Side-chain replacements in a minibinder against a VOC domain-containing protein

The target is a VOC domain-containing protein from Actinomycetes.

Target sequence: MTAPRLHHVVFAVSAERHKKVAQMFTDLGFHLQSAELAELGVTVSLDWDRGIELISPTPGATADVAASVQAFLDSKGDGIYTVVLQVPGAADAEAVAERYGAAIRFRQKLEGGGTHLEEIDLSVLDLPLTLLDTNIP

Starting binder sequence: KKEFERKIKSSISILEEVIKIAEESPERNSPEVKLLKKQAEALRGFAKILLKKLENGEIEPYDAHRIWLYVFAKALKLRRIAYEIKERNAQ

The predicted pose of the binder on its target:
């Protein structure tokens, strides 16, 4: 990884509107693949080749991720939940974000077999960002 | 348990399909197909490590799901590329 890039945008949409929003992207030419992430309590539809993800809380879900998405929906309605930026180094990128007053909300990391992934969810300058440091191509 | 372990195993299976397509392709020695195979092998190795940690209780299912999403999304992309290579060589 040599330069930062936009990885994808995550839209939070209500469960009721998920199918309609997904159809709209399909009509625009996107190829969405859907998955239910039961342990996160959310349903996603994604086309990361073209940089789009839709996320909705599964009705009745109690997991922290589902609660966060629902709180976003209650507060702001359907909208941009986070923007995922792929960066060459999570530590350096986090330090940059902290210089601008970032509030870190979540981080996780896995390494193995020459592959790594670290993600950092944050808010900085009122922008919802996820910093992604990975060599998953 | 066990549904999530199945999701990771399914992603590994997708990646194994990609590797097979790449190895059997008439273009297998091209830079494009070599890269496809290398990427699928690396991601399969990573997914196997994630599965092992989940099976051993070294990572909680909740925490593993977000990492798996990156594996899943990339596996689907690699499979799409593999199918395009297969189709263009079927003529």
């Amino acid at each position: 990884m040599t330069a930062p890039r936009l990885h994808h945008v995550v839209f939070a949409v209500s469960a009721e509107r998920h199918k309609k929003v997904a159809q709209m992207f399909t009509d625009l030419g996107f190829h969405l693949q859907s998955a239910e992430l039961a342990e996160l309590g959310v349903t996603v539809s994604l086309d990361w080749d073209r940089g789009i993800e839709l996320i909705s809380p599964t009705p009745g879900a109690t997991a922290d991720v589902a609660a966060s998405v629902q709180a976003f929906l209650d507060s702001k309605g359907d909208g941009i939940y986070t923007v995922v930026l792929q960066v060459p180094g999570a530590a350096d990128a986090e330090a940059v974000a902290e210089r601008y007053g970032a509030a870190i909300r979540f981080r996780q990391k896995l390494e193995g077999g020459g592959t790594h992934l670290e993600e950092i969810d944050l808010s900085v300058l009122d922008l919802p960002l996820t910093l992604l440091d990975t060599n998953i191509p | 348990k066990k549904e999530f372990e199945r999701k990771i195993k399914s992603s590994i299976s997708i990646l194994e399909e990609v590797i097979k397509i790449a190895e059997e392709s008439p273009e297998r020695n091209s830079p494009e197909v070599k890269l496809l195979k290398k990427q699928a092998e690396a991601l399969r190795g990573f997914a196997k490590i994630l599965l092992k940690k989940l099976e051993n209780g070294e990572i909680e299912p909740y925490d593993a799901h977000r990492i798996w999403l990156y594996v899943f999304a990339k596996a689907l992309k690699l499979r799409r590329i593999a199918y395009e290579i297969k189709e263009r060589n079927a003529q």

Every structure and binding outcome described here is computed rather than measured.

1. The first round makes the replacement P61K in helix 3 of the starting binder, where the proline only grazes target E39. Introducing P61K leaves the predicted affinity essentially unchanged. The lysine rests against E39 without forming a salt bridge, which may be why the opposite charges bring no benefit. The starting sequence remains the working design.

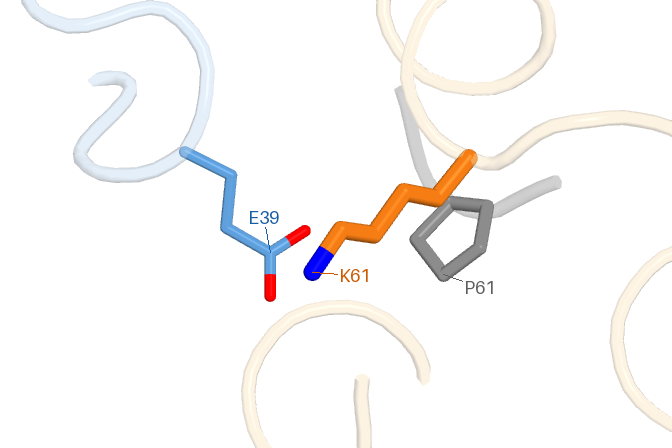
P61K beside target E39, with the old side chain in gray, the new one in orange and the target residue in blue. In every panel, a dashed line is a polar contact in that particular model; the text counts only contacts that most of the models share.

2. H65R+I67Q alters two residues of helix 3. Binder H65 lies against target L37, E39 and L40 and hydrogen-bonds to E39, while I67 contacts target Q108 and L110. Applied to the working design, the pair strongly disfavors predicted binding and is rejected. The binder can no longer be placed reliably, so its new contacts are unknown. Charged or polar groups may be costly beside these leucines, but neither replacement can be blamed alone.

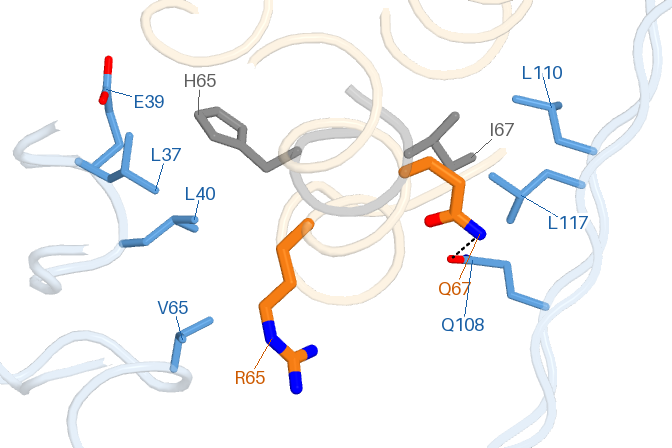
H65R+I67Q with target L37, E39, L40, Q108 and L110.

3. H65Y changes only the histidine that lies against target L37, E39 and L40. The result is improved predicted binding, and H65Y enters the working design. The tyrosine gives up the hydrogen bond to E39, keeps both leucines and reaches target V65. In helix 1, binder K2 and E3 gain contacts along target L37 to E39. A larger, less polar ring probably suits this hydrophobic patch better.

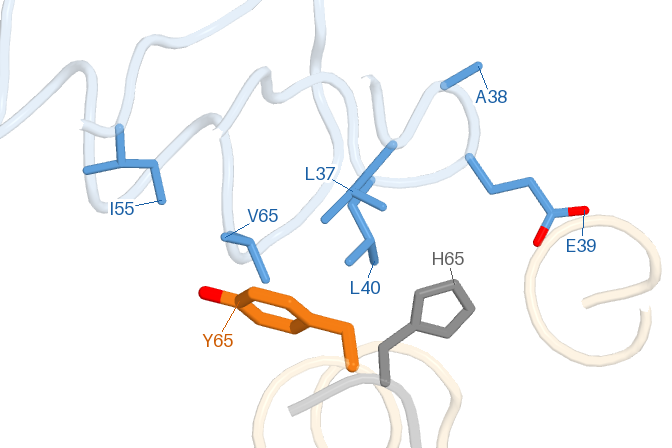
H65Y among target L37, E39, L40 and V65.

4. In E3F+A73L, the helix 1 glutamate being replaced runs along target L37 to E39 and hydrogen-bonds to the backbone there, while A73 in helix 3 touches target W48. The pair leaves modelled binding unchanged and is not kept. F3 contacts only E39, and L73 still meets W48. Neither larger side chain finds a new partner, which may explain the lack of gain.

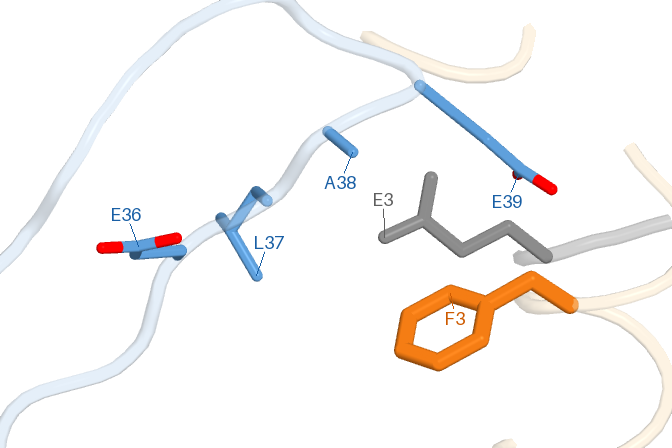
E3F alongside target E36, L37, A38 and E39.

5. L50G+I67N replaces two residues that converge on target L110: L50 from helix 2, and I67 from helix 3, which also touches target Q108. Here the pair sharply lowers predicted binding and is discarded. G50 makes no stable contact, and N67 retains only L110. Loss of nonpolar cover around L110 is a plausible cause, although glycine may also destabilize the helix, and the two replacements cannot be separated.

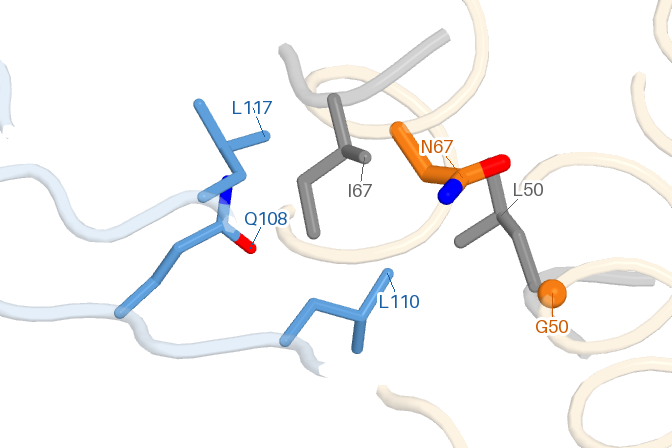
L50G+I67N near target Q108, L110 and L117.

6. Y65F removes the hydroxyl from the binder tyrosine that contacts target L37, L40 and V65. Introducing it has no clear effect on computed affinity, and Y65 stays. The phenylalanine keeps those partners and adds target V42, V44 and I55. The aromatic ring appears to be what matters, and a longer list of neighbors need not signal a better design.

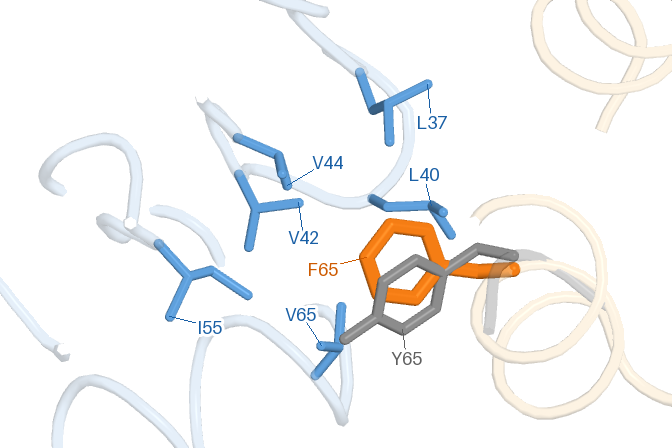
Y65F among target L37, L40, V42, V44, I55 and V65.

7. Y65R+K77H replaces the same tyrosine together with K77, farther along helix 3, which forms a salt bridge with target D49. In the working design, this combination is predicted to disfavor binding heavily, and it is dropped. R65 touches target L40 and V65 but loses L37, while H77 trades the salt bridge for a hydrogen bond. Both variants carrying R65 fare badly, suggesting that the patch resists a charge, though each includes a second replacement.

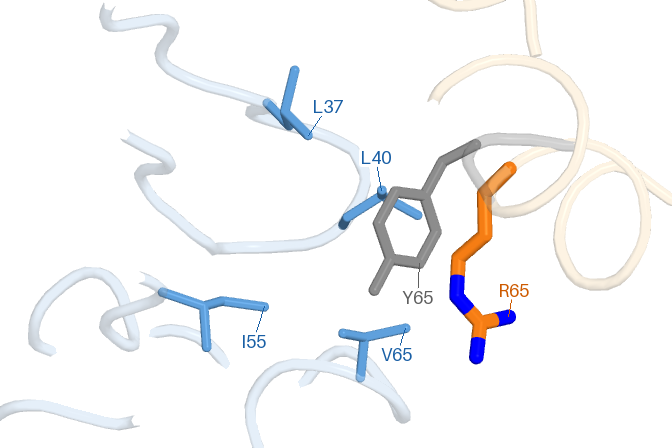
Y65R with target L37, L40, I55 and V65.

8. E3L removes the binder glutamate that hydrogen-bonds to the backbone of target A38 and E39 but also sits near the negative charge of E39. On balance, predicted binding is unaffected, and E3 is retained. The leucine contacts E39 and keeps a hydrogen bond to it through its own backbone. Relief of charge repulsion may offset the lost side-chain bonds.

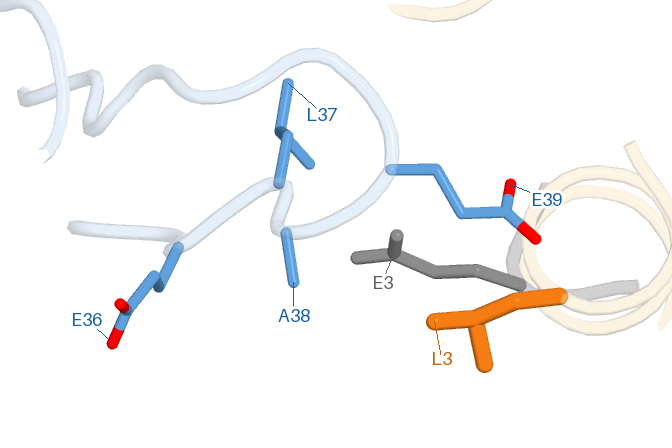
E3L next to target L37, A38 and E39.

9. F46Y adds a hydroxyl to the helix 2 ring that rests on target L110, T115 and I136. The replacement leaves modelled binding about where it was and is not adopted. The tyrosine preserves all these contacts and hydrogen-bonds to the backbone of L110. That bond may only repay the cost of taking the hydroxyl out of water.

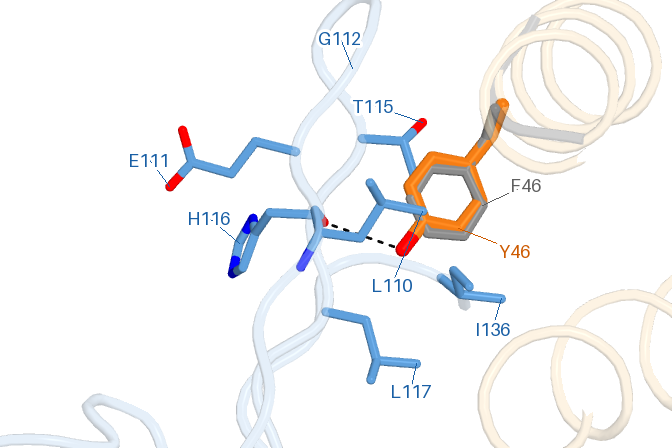
F46Y with target L110, T115, L117 and I136.

10. K74G removes a helix 3 side chain that lies against target I136 and P137. Here the replacement raises predicted binding and is carried forward. The glycine scarcely reaches either residue, but contacts appear elsewhere: binder K7 and A42 hydrogen-bond to target E36 and T115, respectively, and binder I67 meets target L117. Although glycine usually weakens a helix, removing a long, charged chain from a nonpolar surface may let the binder settle more closely.

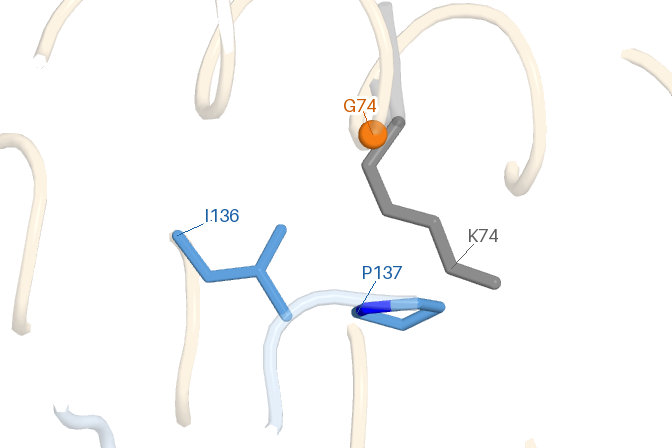
K74G opposite target I136 and P137.

11. K1S+A42D changes two binder residues that hydrogen-bond through their backbones, the N-terminal K1 to target E39 and A42 in helix 2 to target T115. Introducing the pair increases predicted affinity, and both join the working design. S1 hydrogen-bonds to E39, and D42 keeps the backbone bond to T115. Such similar contacts do not explain the gain or reveal which replacement supplies it.

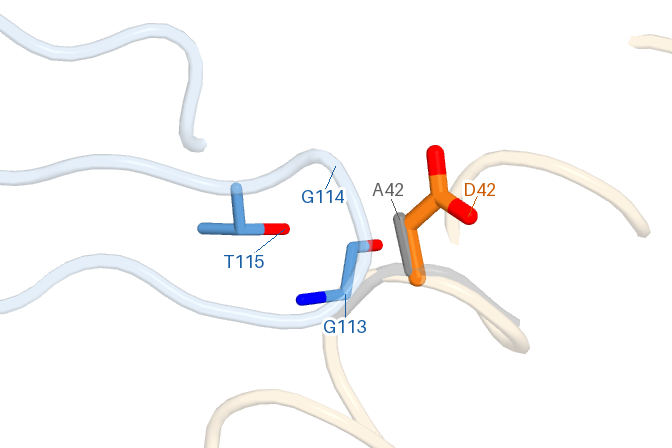
A42D beside target G113, G114 and T115.

12. E3I+Y62H replaces the glutamate lying along target L37 to E39 and a helix 3 tyrosine that touches target V65. Applied to the working design, the pair is neutral for computed binding and is set aside. I3 contacts only E39, while H62 just brushes target L40 and V65. Unless opposing effects cancel, neither original side chain seems essential.

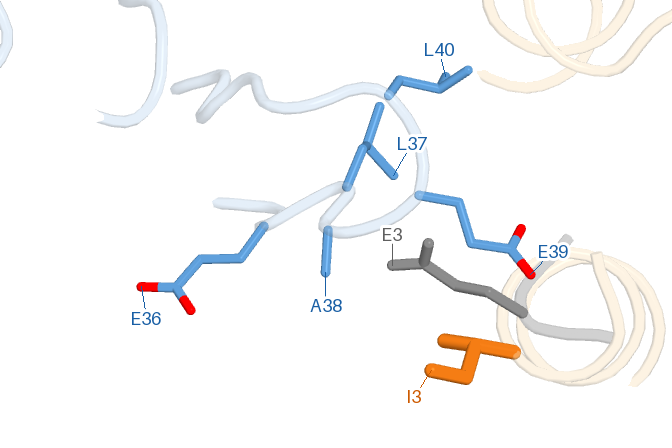
E3I along the target segment from E36 to L40.

13. D42H revisits the helix 2 residue whose backbone bonds to target T115. The net result is no appreciable change in predicted binding, so D42 stays. The histidine preserves that bond and lies against target G113 and G114. A main-chain interaction can survive very different side chains, which probably accounts for this tolerance and suggests that a negative charge is not required.

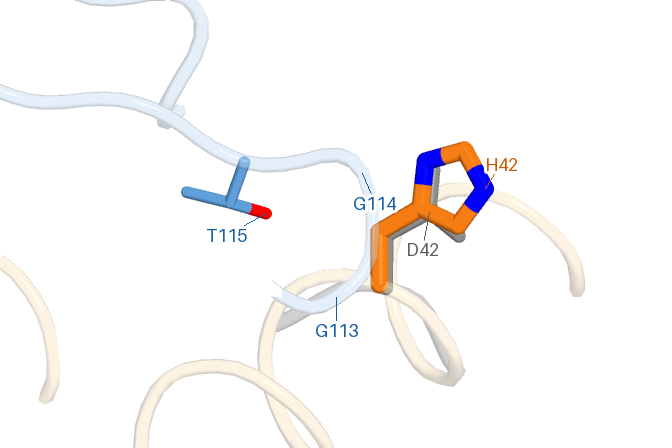
D42H with target G113, G114 and T115.

14. F4L+Y62D removes two aromatic rings, F4 in helix 1, which contacts target L37 and L40, and Y62, which contacts target V65. The pair strengthens modelled binding and is kept. L4 makes only glancing contact with L37, whereas D62 hydrogen-bonds to the backbone of target D64 and V65. Aspartate is a good acceptor for backbone amides, which may outweigh its closeness to the like charge of D64, but its contribution is not isolated from that of F4L.

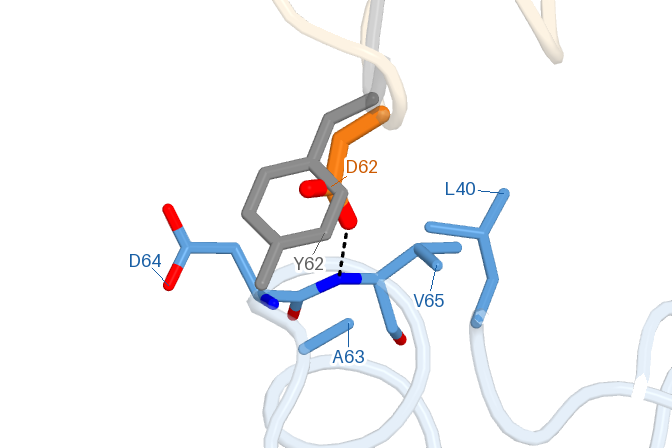
Y62D near target L40, A63, D64 and V65.

15. Y65F is tried again, now that the binder tyrosine touches target V42 and V44 as well as L37, L40 and V65. Here it keeps predicted binding steady, and the working design retains Y65. The phenylalanine contacts the same residues, supporting the inference that the hydroxyl contributes little.

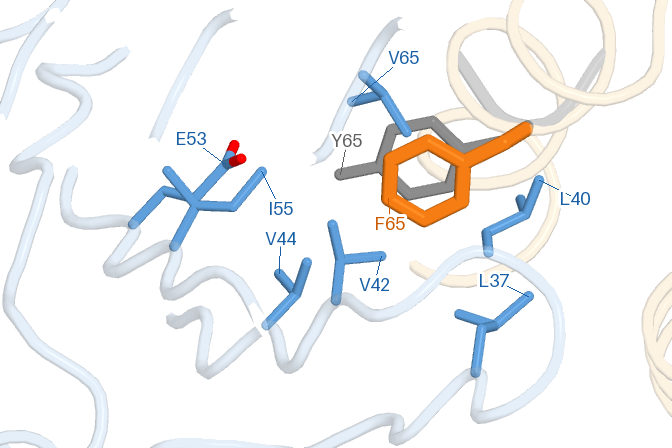
Y65F surrounded by target L37, L40, V42, V44 and V65.

16. R66K shortens a helix 3 residue that leans on target F106 and forms salt bridges with target E119 and D121. Introducing it leaves the expected affinity much the same, and R66 remains. The lysine keeps F106 and the bridge to D121 but loses E119. A positive charge near this acidic pair may be sufficient, even without the broader reach of arginine.

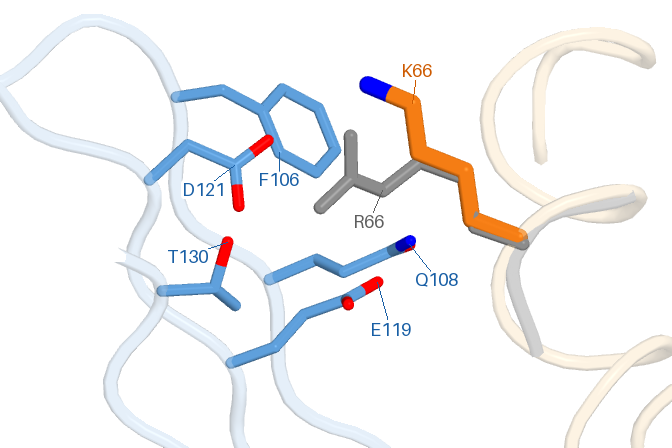
R66K facing target F106, E119 and D121.

17. L76F enlarges a helix 3 residue that rests against target Q33. In the working design, the replacement is predicted to be binding-neutral, and it is not taken up. The phenylalanine likewise touches only Q33, so the ring apparently finds no additional nonpolar surface to cover.

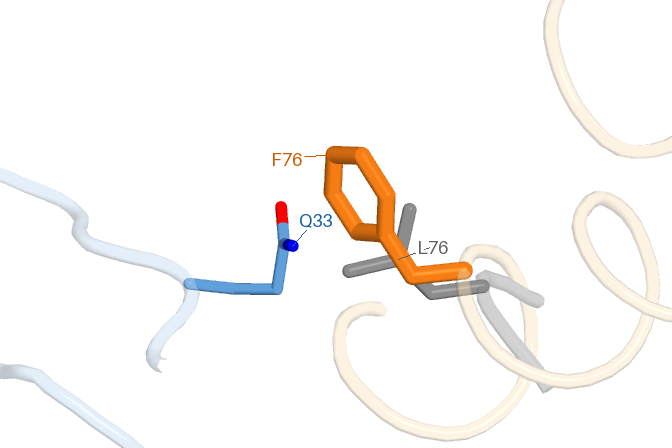
L76F beside target Q33.

18. R66F+Y70Q replaces the arginine paired with target E119 and D121 and, one helical turn away, the tyrosine lying on target W48, L117 and L132. The outcome is poorer predicted binding, and the pair is rejected. F66 touches target F106 but cannot form salt bridges, while Q70 keeps the tyrosine's neighbors. Lost charge pairing, a polar amide on a hydrophobic surface, or both could be responsible.

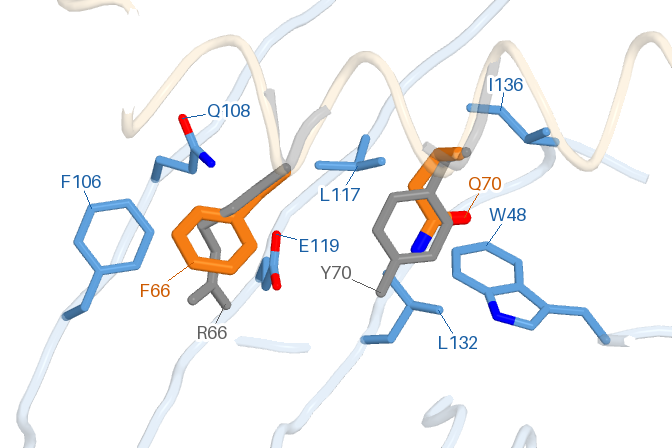
R66F+Y70Q with target W48, F106, L117, E119 and L132.

19. E3N+R66F combines removal of the same arginine with shortening of the binder glutamate that bonds to target A38 and E39. The pair weakens computed binding and is not retained. N3 hardly reaches E39, F66 now lies against target L40 and V65, and binder D62 loses its bond to the backbone of target D64. Since other replacements of E3 are tolerated and both R66F variants decline, the missing positive charge is the likelier cause, although R66F is never tested alone.

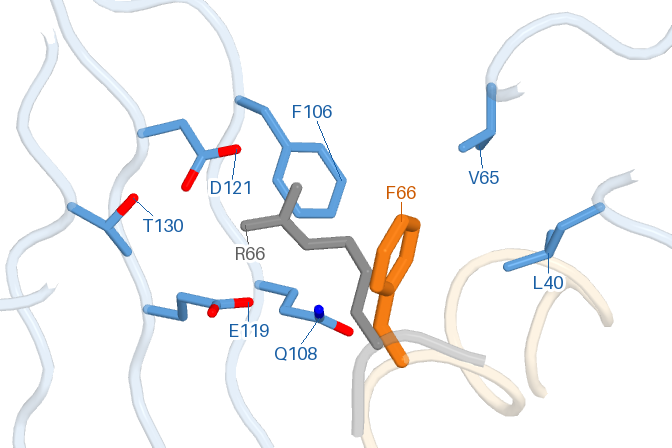
R66F amid target L40, V65, F106, E119 and D121.

The best design in the series is the working design from round 14. It carries K1S+F4L+A42D+Y62D+H65Y+K74G and is predicted to bind far better than the starting sequence.

Final binder sequence: SKELERKIKSSISILEEVIKIAEESPERNSPEVKLLKKQAEDLRGFAKILLKKLENGEIEPDDAYRIWLYVFAGALKLRRIAYEIKERNAQ

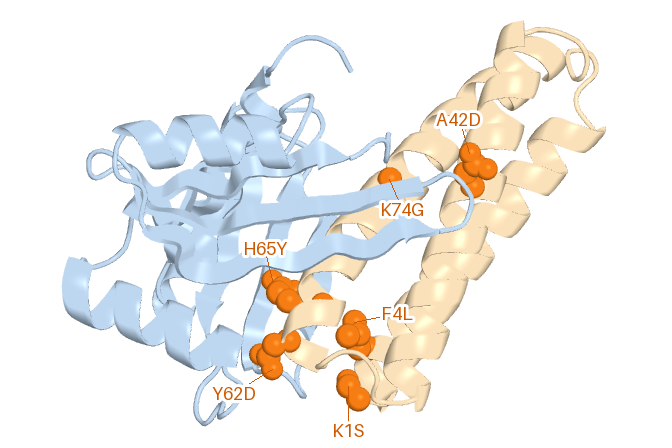
The whole final complex, with the target in pale blue, the binder in pale orange and the side chains that differ from the start as orange spheres.

Against this target, the predictions favor an interface centered on binder helix 3. Position 65 is best served by tyrosine or phenylalanine, set against the hydrophobic patch of target L37, L40, V42, V44 and V65. Position 66 favors arginine or lysine near target E119 and D121. At position 74, opposite target I136 and P137, glycine is preferred to lysine. Evidence from paired replacements, which is less direct, supports an aspartate at 62 to bond with the target backbone, nonpolar L50 and I67 around target L110, and an aromatic Y70 over target W48, L117 and L132.

The predictions are more permissive elsewhere. Binder position 46 accepts phenylalanine or tyrosine, and positions 3, 42, 61, 73 and 76 tolerate some variation, with no consistent reward for added bulk. S1, L4 and D42 belong to favorable pairs, but their separate value is unknown. The changes to avoid, each seen only alongside another, are arginine at 65, phenylalanine in place of the positive charge at 66, glycine at 50, and polar amides at 67 or 70.